# Exploring a minibinder for ribosomal protein uS17

The target is small ribosomal subunit protein uS17 from Roseiflexus castenholzii.

Target sequence: MTEGRRRQFKVGRVVSNKMQKTVVVAVDYLKPHPLYRKIVRRTSKFHAHDEQQCQIGDVVRIGETRPLSKTKRWEVVEIIKRNEEA

Starting minibinder: DDEEEYEELGTTAYALAIFDGLKEEYERRVQTRTDEEVERIGDPELYPEVFRKVQREVAEEFLAEQ

Here is the predicted structure of the unmutated complex.
Amino acid sequence: MTEGRRRQFKVGRVVSNKMQKTVVVAVDYLKPHPLYRKIVRRTSKFHAHDEQQCQIGDVVRIGETRPLSKTKRWEVVEIIKRNEEA
Amino acid sequence: DDEEEYEELGTTAYALAIFDGLKEEYERRVQTRTDEEVERIGDPELYPEVFRKVQREVAEEFLAEQ
Repeated sequence: MTEGRRRQFKVGRVVSNKMQKTVVVAVDYLKPHPLYRKIVRRTSKFHAHDEQQCQIGDVVRIGETRPLSKTKRWEVVEIIKRNEEA
Repeated sequence: DDEEEYEELGTTAYALAIFDGLKEEYERRVQTRTDEEVERIGDPELYPEVFRKVQREVAEEFLAEQ
């Protein structure tokens, strides 16, 4: 049991790195459909502060942080897989 | 409760499956195994609970296979 807020982490793929020191990370997850016996996929996008020079296609772990702006509450904590383009 | 850690485990495995070109295999394994387990138990109202168990199992398998 946590006695206060725990830092949350999510893992996703970088889909945009066009902003200065900010990446957009898409987190895909599966969930059961509320009415049918079917599993559907959902995607949530998060703006994360990037000090690790992430590239589009990288799989990254993002961690919740104090708000860095009105929309940026996450930061990249590590790159799990680098997208190596030829 | 470990719901938050479970979500990270599942999203990690799914992201890695997608990265490795195994998105459809991951999705198929979760769907198929969930359907089979619900049929075995014989109680369709347990679908969400079975799904959570199955996704954890499939995620652990994918992470181990790397």

Every structure and binding outcome described here is a computational prediction, with nothing measured in the lab.

## Round 1: Q55F

The binder's Q55, on helix 3, only grazes target L30. Swapping it for phenylalanine leaves predicted binding about the same. The ring does settle against L30, but binder T34 loses touch with target I39, so gains and losses may cancel. The starting sequence remains the working design.

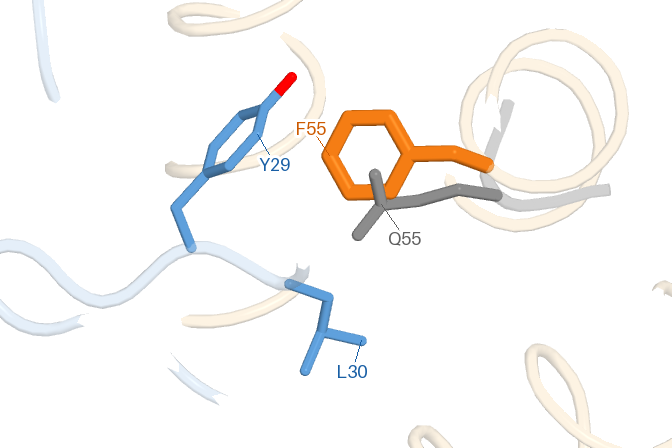
Q55F near target Y29 and L30, with the old side chain in gray, the new one in orange and target residues in blue. Each close-up shows one of several predicted models, with close polar atoms joined by dashes; some don't hold up in repeat predictions, and the text doesn't count them.

## Round 2: L16R

On binder helix 1, L16 rests against target K81. With arginine in its place, the variant underperforms in silico. R16 still reaches K81, but now two positive charges sit close together and probably repel. Leucine stays.

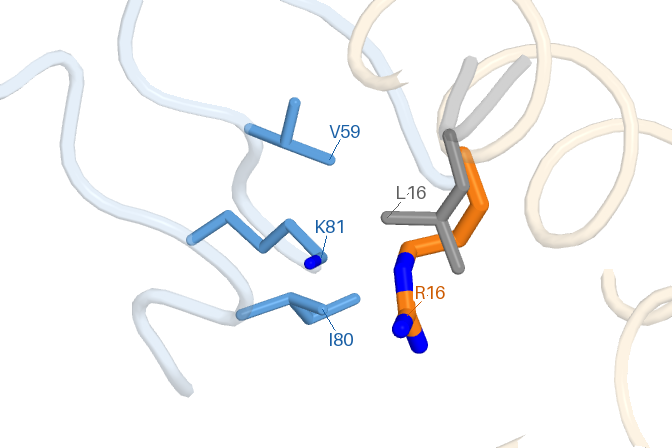
L16R beside target V59, I80 and K81.

## Round 3: Y14T

Binder Y14, also on helix 1, lies across D28, Y29 and L30 of a target strand. Threonine here is predicted to impair binding severely. It only skims target V11 and D28, and seems too short to cover the surface that the ring did. The swap is dropped.

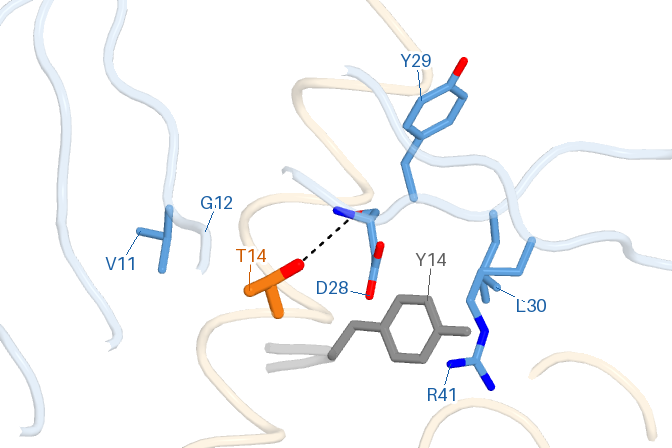
Y14T with target residues including V11, D28, Y29 and L30.

## Round 4: T12Y

This round puts tyrosine at binder T12, a helix 1 residue touching target V11. The computed result is a tie. Y12 keeps that contact and extends to target I80, but the extra surface apparently adds little, and T12 remains.

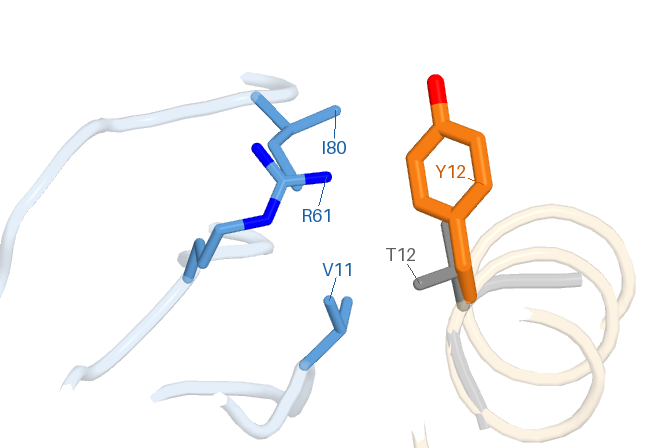
T12Y near target V11, R61 and I80.

## Round 5: E7V

Early in helix 1, binder E7 forms a salt bridge with target K10. Valine is expected neither to help nor to hurt. The bridge disappears, leaving only faint contact with target F9, K10 and Y29, which suggests that this charge pair contributes little by itself. The working design keeps E7.

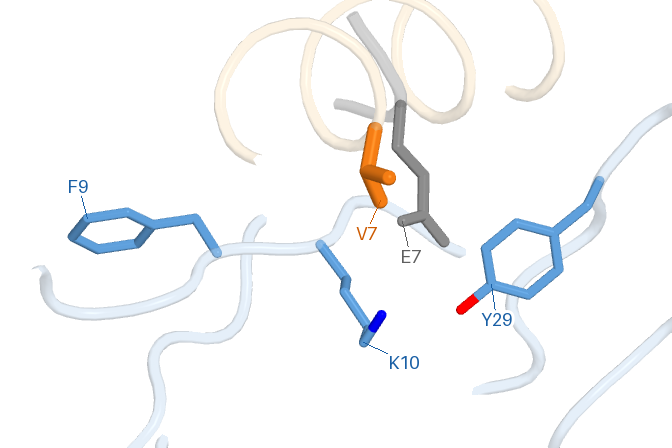
E7V alongside target F9, K10 and Y29.

## Round 6: Y14S

Serine now replaces binder Y14, the ring covering target D28, Y29 and L30. The variant underperforms badly in silico and is discarded. It cannot be placed reliably on the target, so its contacts are unknown. Taken with threonine, it suggests that a small hydroxyl-bearing side chain cannot stand in for tyrosine's broad ring.

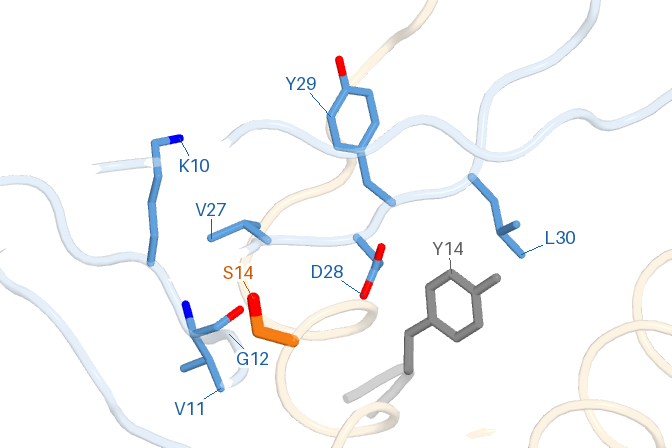
Y14S laid onto the earlier design's pose, near target D28, Y29 and L30.

## Round 7: F19W

Binder F19, on helix 1, sits against target V59, K81 and R82. Enlarging it to tryptophan is predicted to improve binding. W19 contacts V59 and K81 but not R82, while binder T11 picks up target V11. The larger ring may cover the valine and the lysine's hydrocarbon stem more fully. F19W joins the working design.

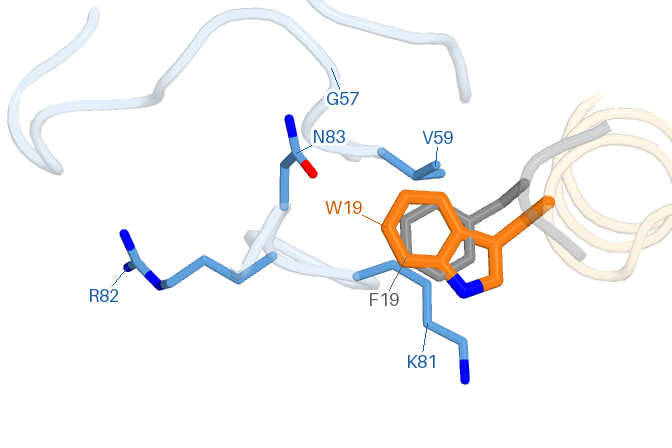
F19W among target G57, V59, K81, R82 and N83.

## Round 8: T12I

Binder T12, next to target V11, becomes isoleucine. This swap is expected to hurt. I12 still touches V11, but binder T11 loses its hydrogen bond to that residue's backbone, and binder E4 and E7 let go of target Q8 and K10, respectively. Since tyrosine was tolerated earlier, bulk alone is an unlikely cause; isoleucine's shape may nudge the helix. Threonine is retained.

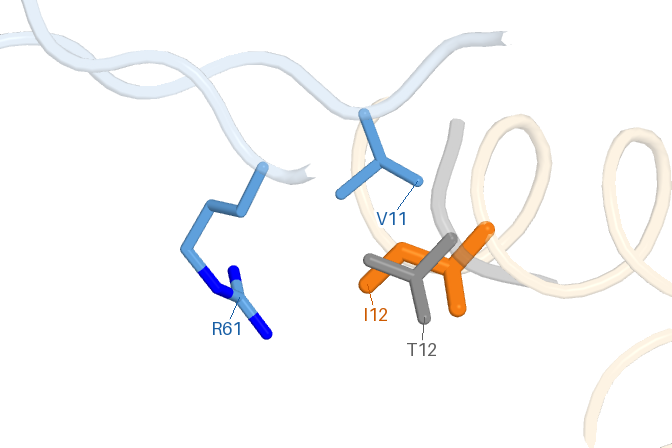
T12I next to target V11 and R61.

## Round 9: W19E

Glutamate takes the place of binder W19, which leans on target V59 and K81. The swap is predicted to impair binding sharply. E19 finds no lasting partner, even with positive K81 nearby, and binder L16 loses its hold on that lysine too. This patch seems to reward nonpolar packing over an opposite charge, so W19 stays.

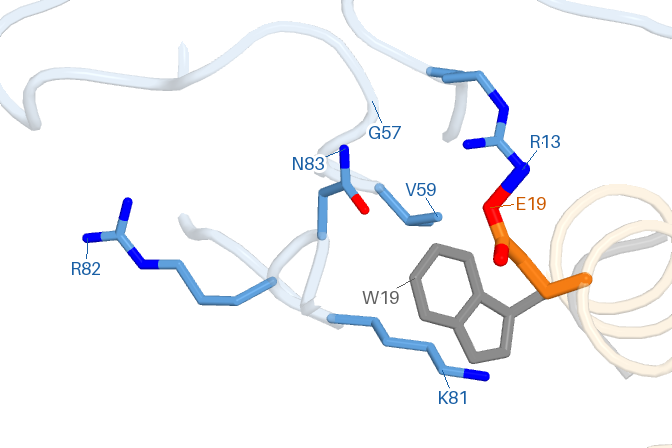
W19E with target residues including R13, V59, K81 and R82.

## Round 10: Y14S, Y47E and F51L

Three binder aromatics change together: Y14 to serine, Y47 to glutamate and F51 to leucine. In the working design, Y14 touches target D28, Y29, L30 and R41. On helix 3, Y47 meets target P32 and R37, while F51 nestles among target L30, K31, P32 and I39.

The combination underperforms by a wide margin in silico and is set aside. No dependable bound arrangement emerges. Y14S was very costly alone and could account for this, leaving the other two swaps unresolved.

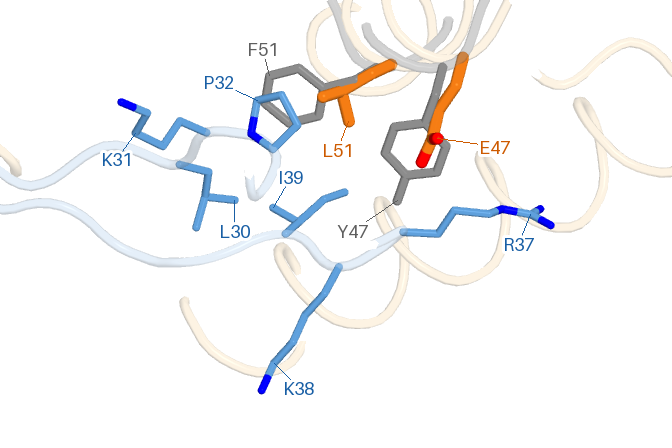
F51L and Y47E laid onto the earlier design's pose, near target L30, P32, R37 and I39.

## Round 11: Y47Q

Here binder Y47 changes alone, trading the ring that lies on target P32 and R37 for glutamine. The swap is expected to hurt binding. Q47 stays against R37, in a target loop, and hydrogen bonds to its backbone, but no longer reaches P32. Aromatic rings pack well on proline, and the new bond probably cannot repay that loss. Tyrosine is kept.

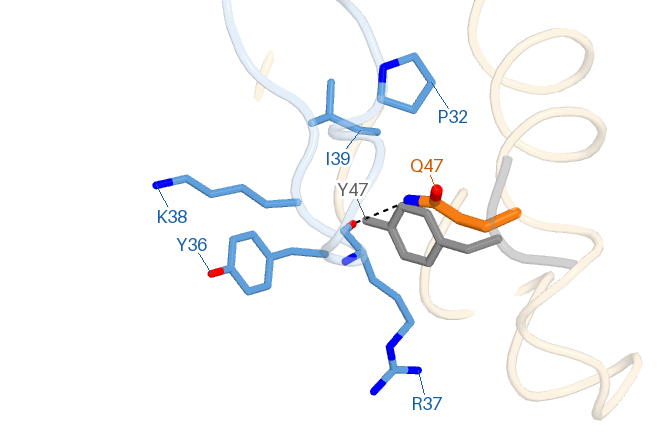
Y47Q beside target P32 and Y36 through I39.

## Round 12: Q55F

Phenylalanine is tried again at binder Q55, on the fringe of target L30, now with W19 in the working design. It is predicted to impair binding greatly, and the variant has no trustworthy placement on the target. The contacts do not explain the contrast with round 1, but a swap that is neutral in one sequence need not be in another. Q55 remains.

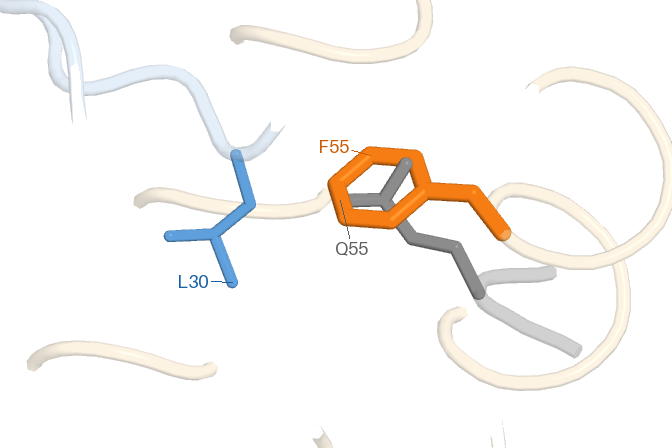
Q55F with target L30.

## Round 13: E27D

On helix 2, binder E27 brushes target L30 and R41. Shortened to aspartate, it gives a variant that strongly underperforms in silico. D27 forms a salt bridge with R41, yet binder E4 loses target Q8 and binder E7 loses target K10. The shorter side chain may pull the binder into a poorer position, though these contacts hardly explain so large a drop. The swap is rejected.

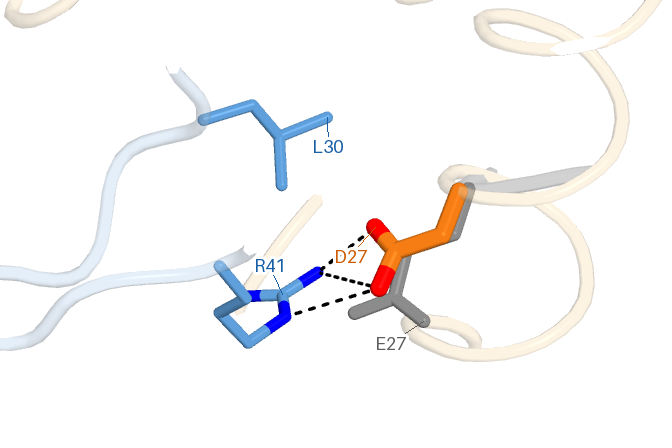
E27D near target L30 and R41.

## Round 14: E8M

Binder E8, on helix 1, touches target F9 and makes a salt bridge with target R61. Methionine performs about equally in silico. M8 gives up the bridge and lies along target F9, K10 and V11, while binder T11 loses its contacts with V11. It looks like an even trade, and E8 stays in the working design.

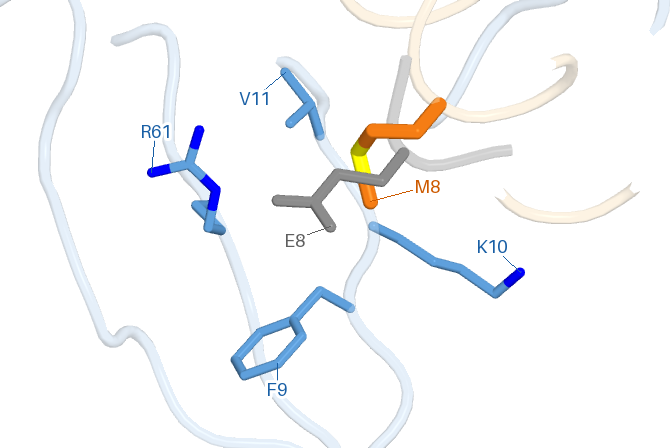
E8M alongside target F9, K10, V11 and R61.

## Round 15: I18V

Binder I18, on helix 1, presses against target D28. Trimming it to valine is predicted to impair binding. V18 has no stable contact with the target, and binder Y14 slips off target Y29. Isoleucine's extra carbon seems to supply the necessary reach, so I18 is kept.

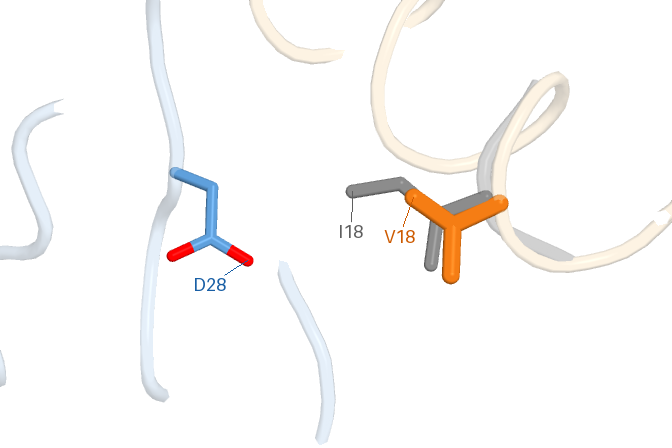
I18V with target D28.

## Round 16: Q55H

Histidine is the next swap for binder Q55, which scarcely reaches target L30. This variant outperforms the working design in silico and replaces it. H55 rests on L30, binder P44 gains target R37, and binder T34 leaves target I39. Phenylalanine also reached L30 in round 1 without benefit, so histidine's smaller, more polar ring may be what suits this spot.

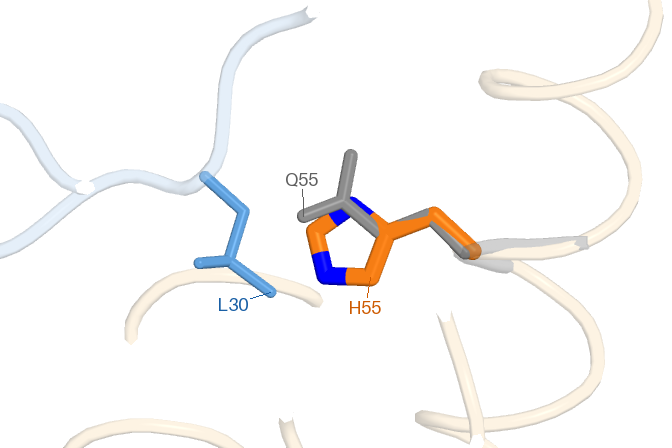
Q55H beside target L30.

## Round 17: E8M, G10T and W19M

On binder helix 1, E8 and W19 become methionine and G10 becomes threonine. Beforehand, E8 engages target F9 and R61, G10 has no regular target partner, and W19 covers target V59 and K81. Together the swaps are expected to help, and all three enter the working design.

M8 contacts target F9 and V11, T10 stays off the interface, and M19 stretches across target D58, V59, K81 and N83. Binder A15 and L16 now reach target V59, and binder I18 reaches target R13, although binder E4 and T11 lose target Q8 and V11. A flexible methionine at 19 may let the helix sit closer, and replacing glycine may steady it. E8M was neutral alone earlier, but no single swap can be credited here.

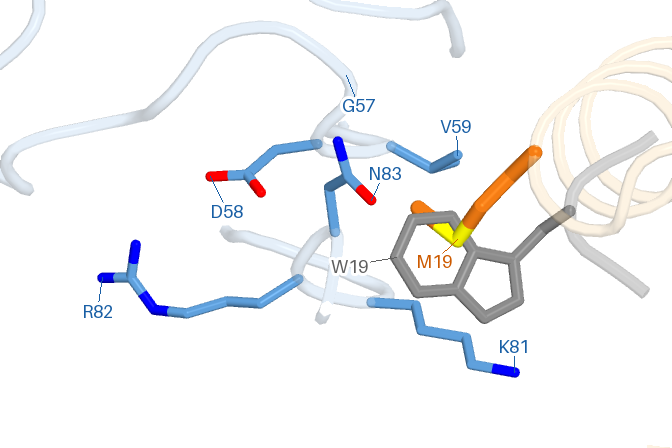
W19M among target residues including D58, V59, K81 and N83.

## Round 18: E4I, Y26L and Y47I

Each binder helix takes a swap. E4, salt-bridged to target R6, becomes isoleucine; Y26, against target L30, becomes leucine; and Y47, on target P32 and R37, becomes isoleucine. The set is expected to hurt substantially and is not kept.

I4 merely grazes target Q8, L26 loses consistent contact, and I47 holds R37 without P32. Binder M8 also leaves target V11, while binder Q31 gains a hydrogen bond to the backbone of target R37. Losing P32 echoes round 11, but the cost cannot be divided among the swaps.

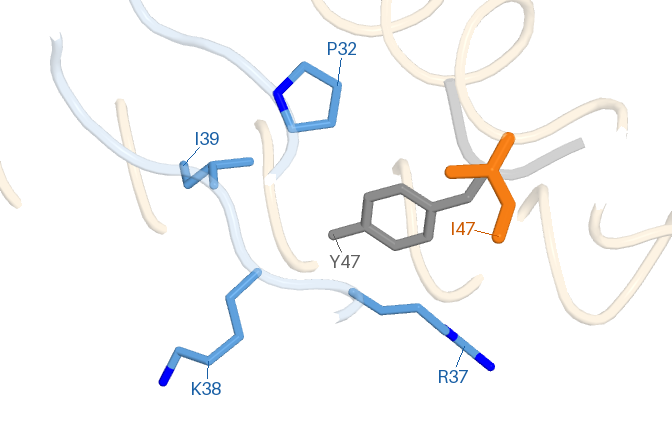
Y47I near target P32, R37, K38 and I39.

## Round 19: I41L

Binder I41, on helix 2, makes no sustained contact with the target. Changing it to leucine has essentially no predicted effect, probably because L41 also stays clear of the interface. The working design keeps isoleucine.

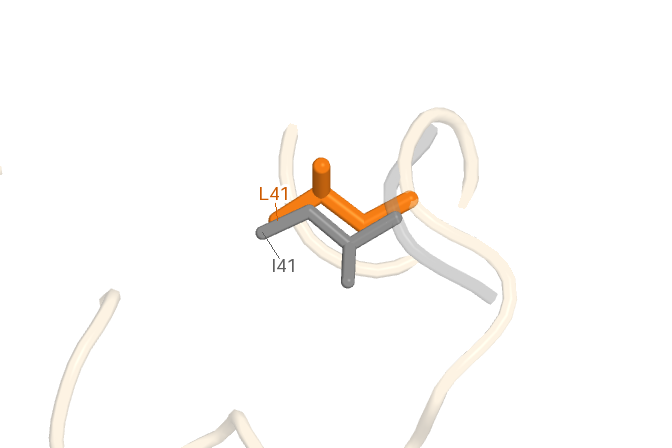
I41L, with no target residue close enough to be drawn.

## The resulting design

The best design overall comes from round 17 and carries E8M, G10T, F19M (by way of tryptophan) and Q55H. It far outperforms the starting design in silico, and its interface is predicted with confidence.

Final sequence: DDEEEYEMLTTTAYALAIMDGLKEEYERRVQTRTDEEVERIGDPELYPEVFRKVHREVAEEFLAEQ

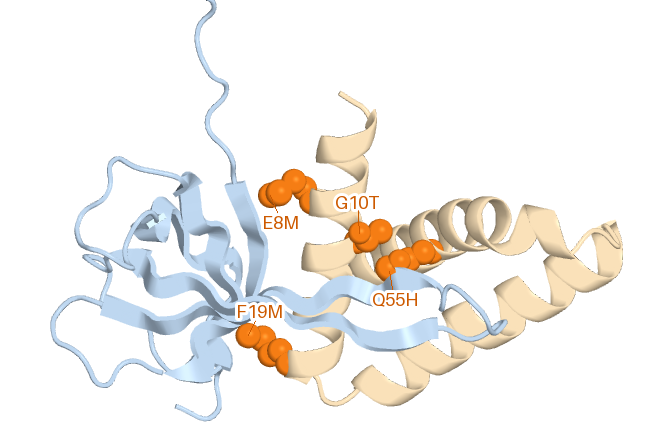
The whole final complex, with the target in pale blue, the binder in pale orange and side chains that differ from the start as orange spheres.

## What uS17 wants from a binder

The predictions favor side chains with enough nonpolar surface and reach to cover the target's strands. On binder helix 1, that means an aromatic ring at 14 over target D28 and L30, and isoleucine at 18 against target R13 and D28. Target V59 and K81 are best served by leucine at 16 and a large nonpolar residue at 19, either tryptophan or, alongside M8 and T10, methionine.

On helix 3, the models prefer tyrosine at 47 against target P32 and R37, and histidine at 55 beside target L30. Binder F51 and Y26 also meet L30, and binder Q31 hydrogen bonds to the backbone of target I39, though none of these is tested alone. Binder positions 7, 8 and 41 each tolerate the nonpolar swap tried.

The predictions argue against shrinking binder residues 14, 18 or 27, and against arginine at 16, glutamate at 19 or isoleucine at 12. Phenylalanine at 55 is neutral at best. Salt bridges appear to matter less than fit: those from binder E7 and E8 can go at little computed cost, while a new one from D27 accompanies a large predicted loss.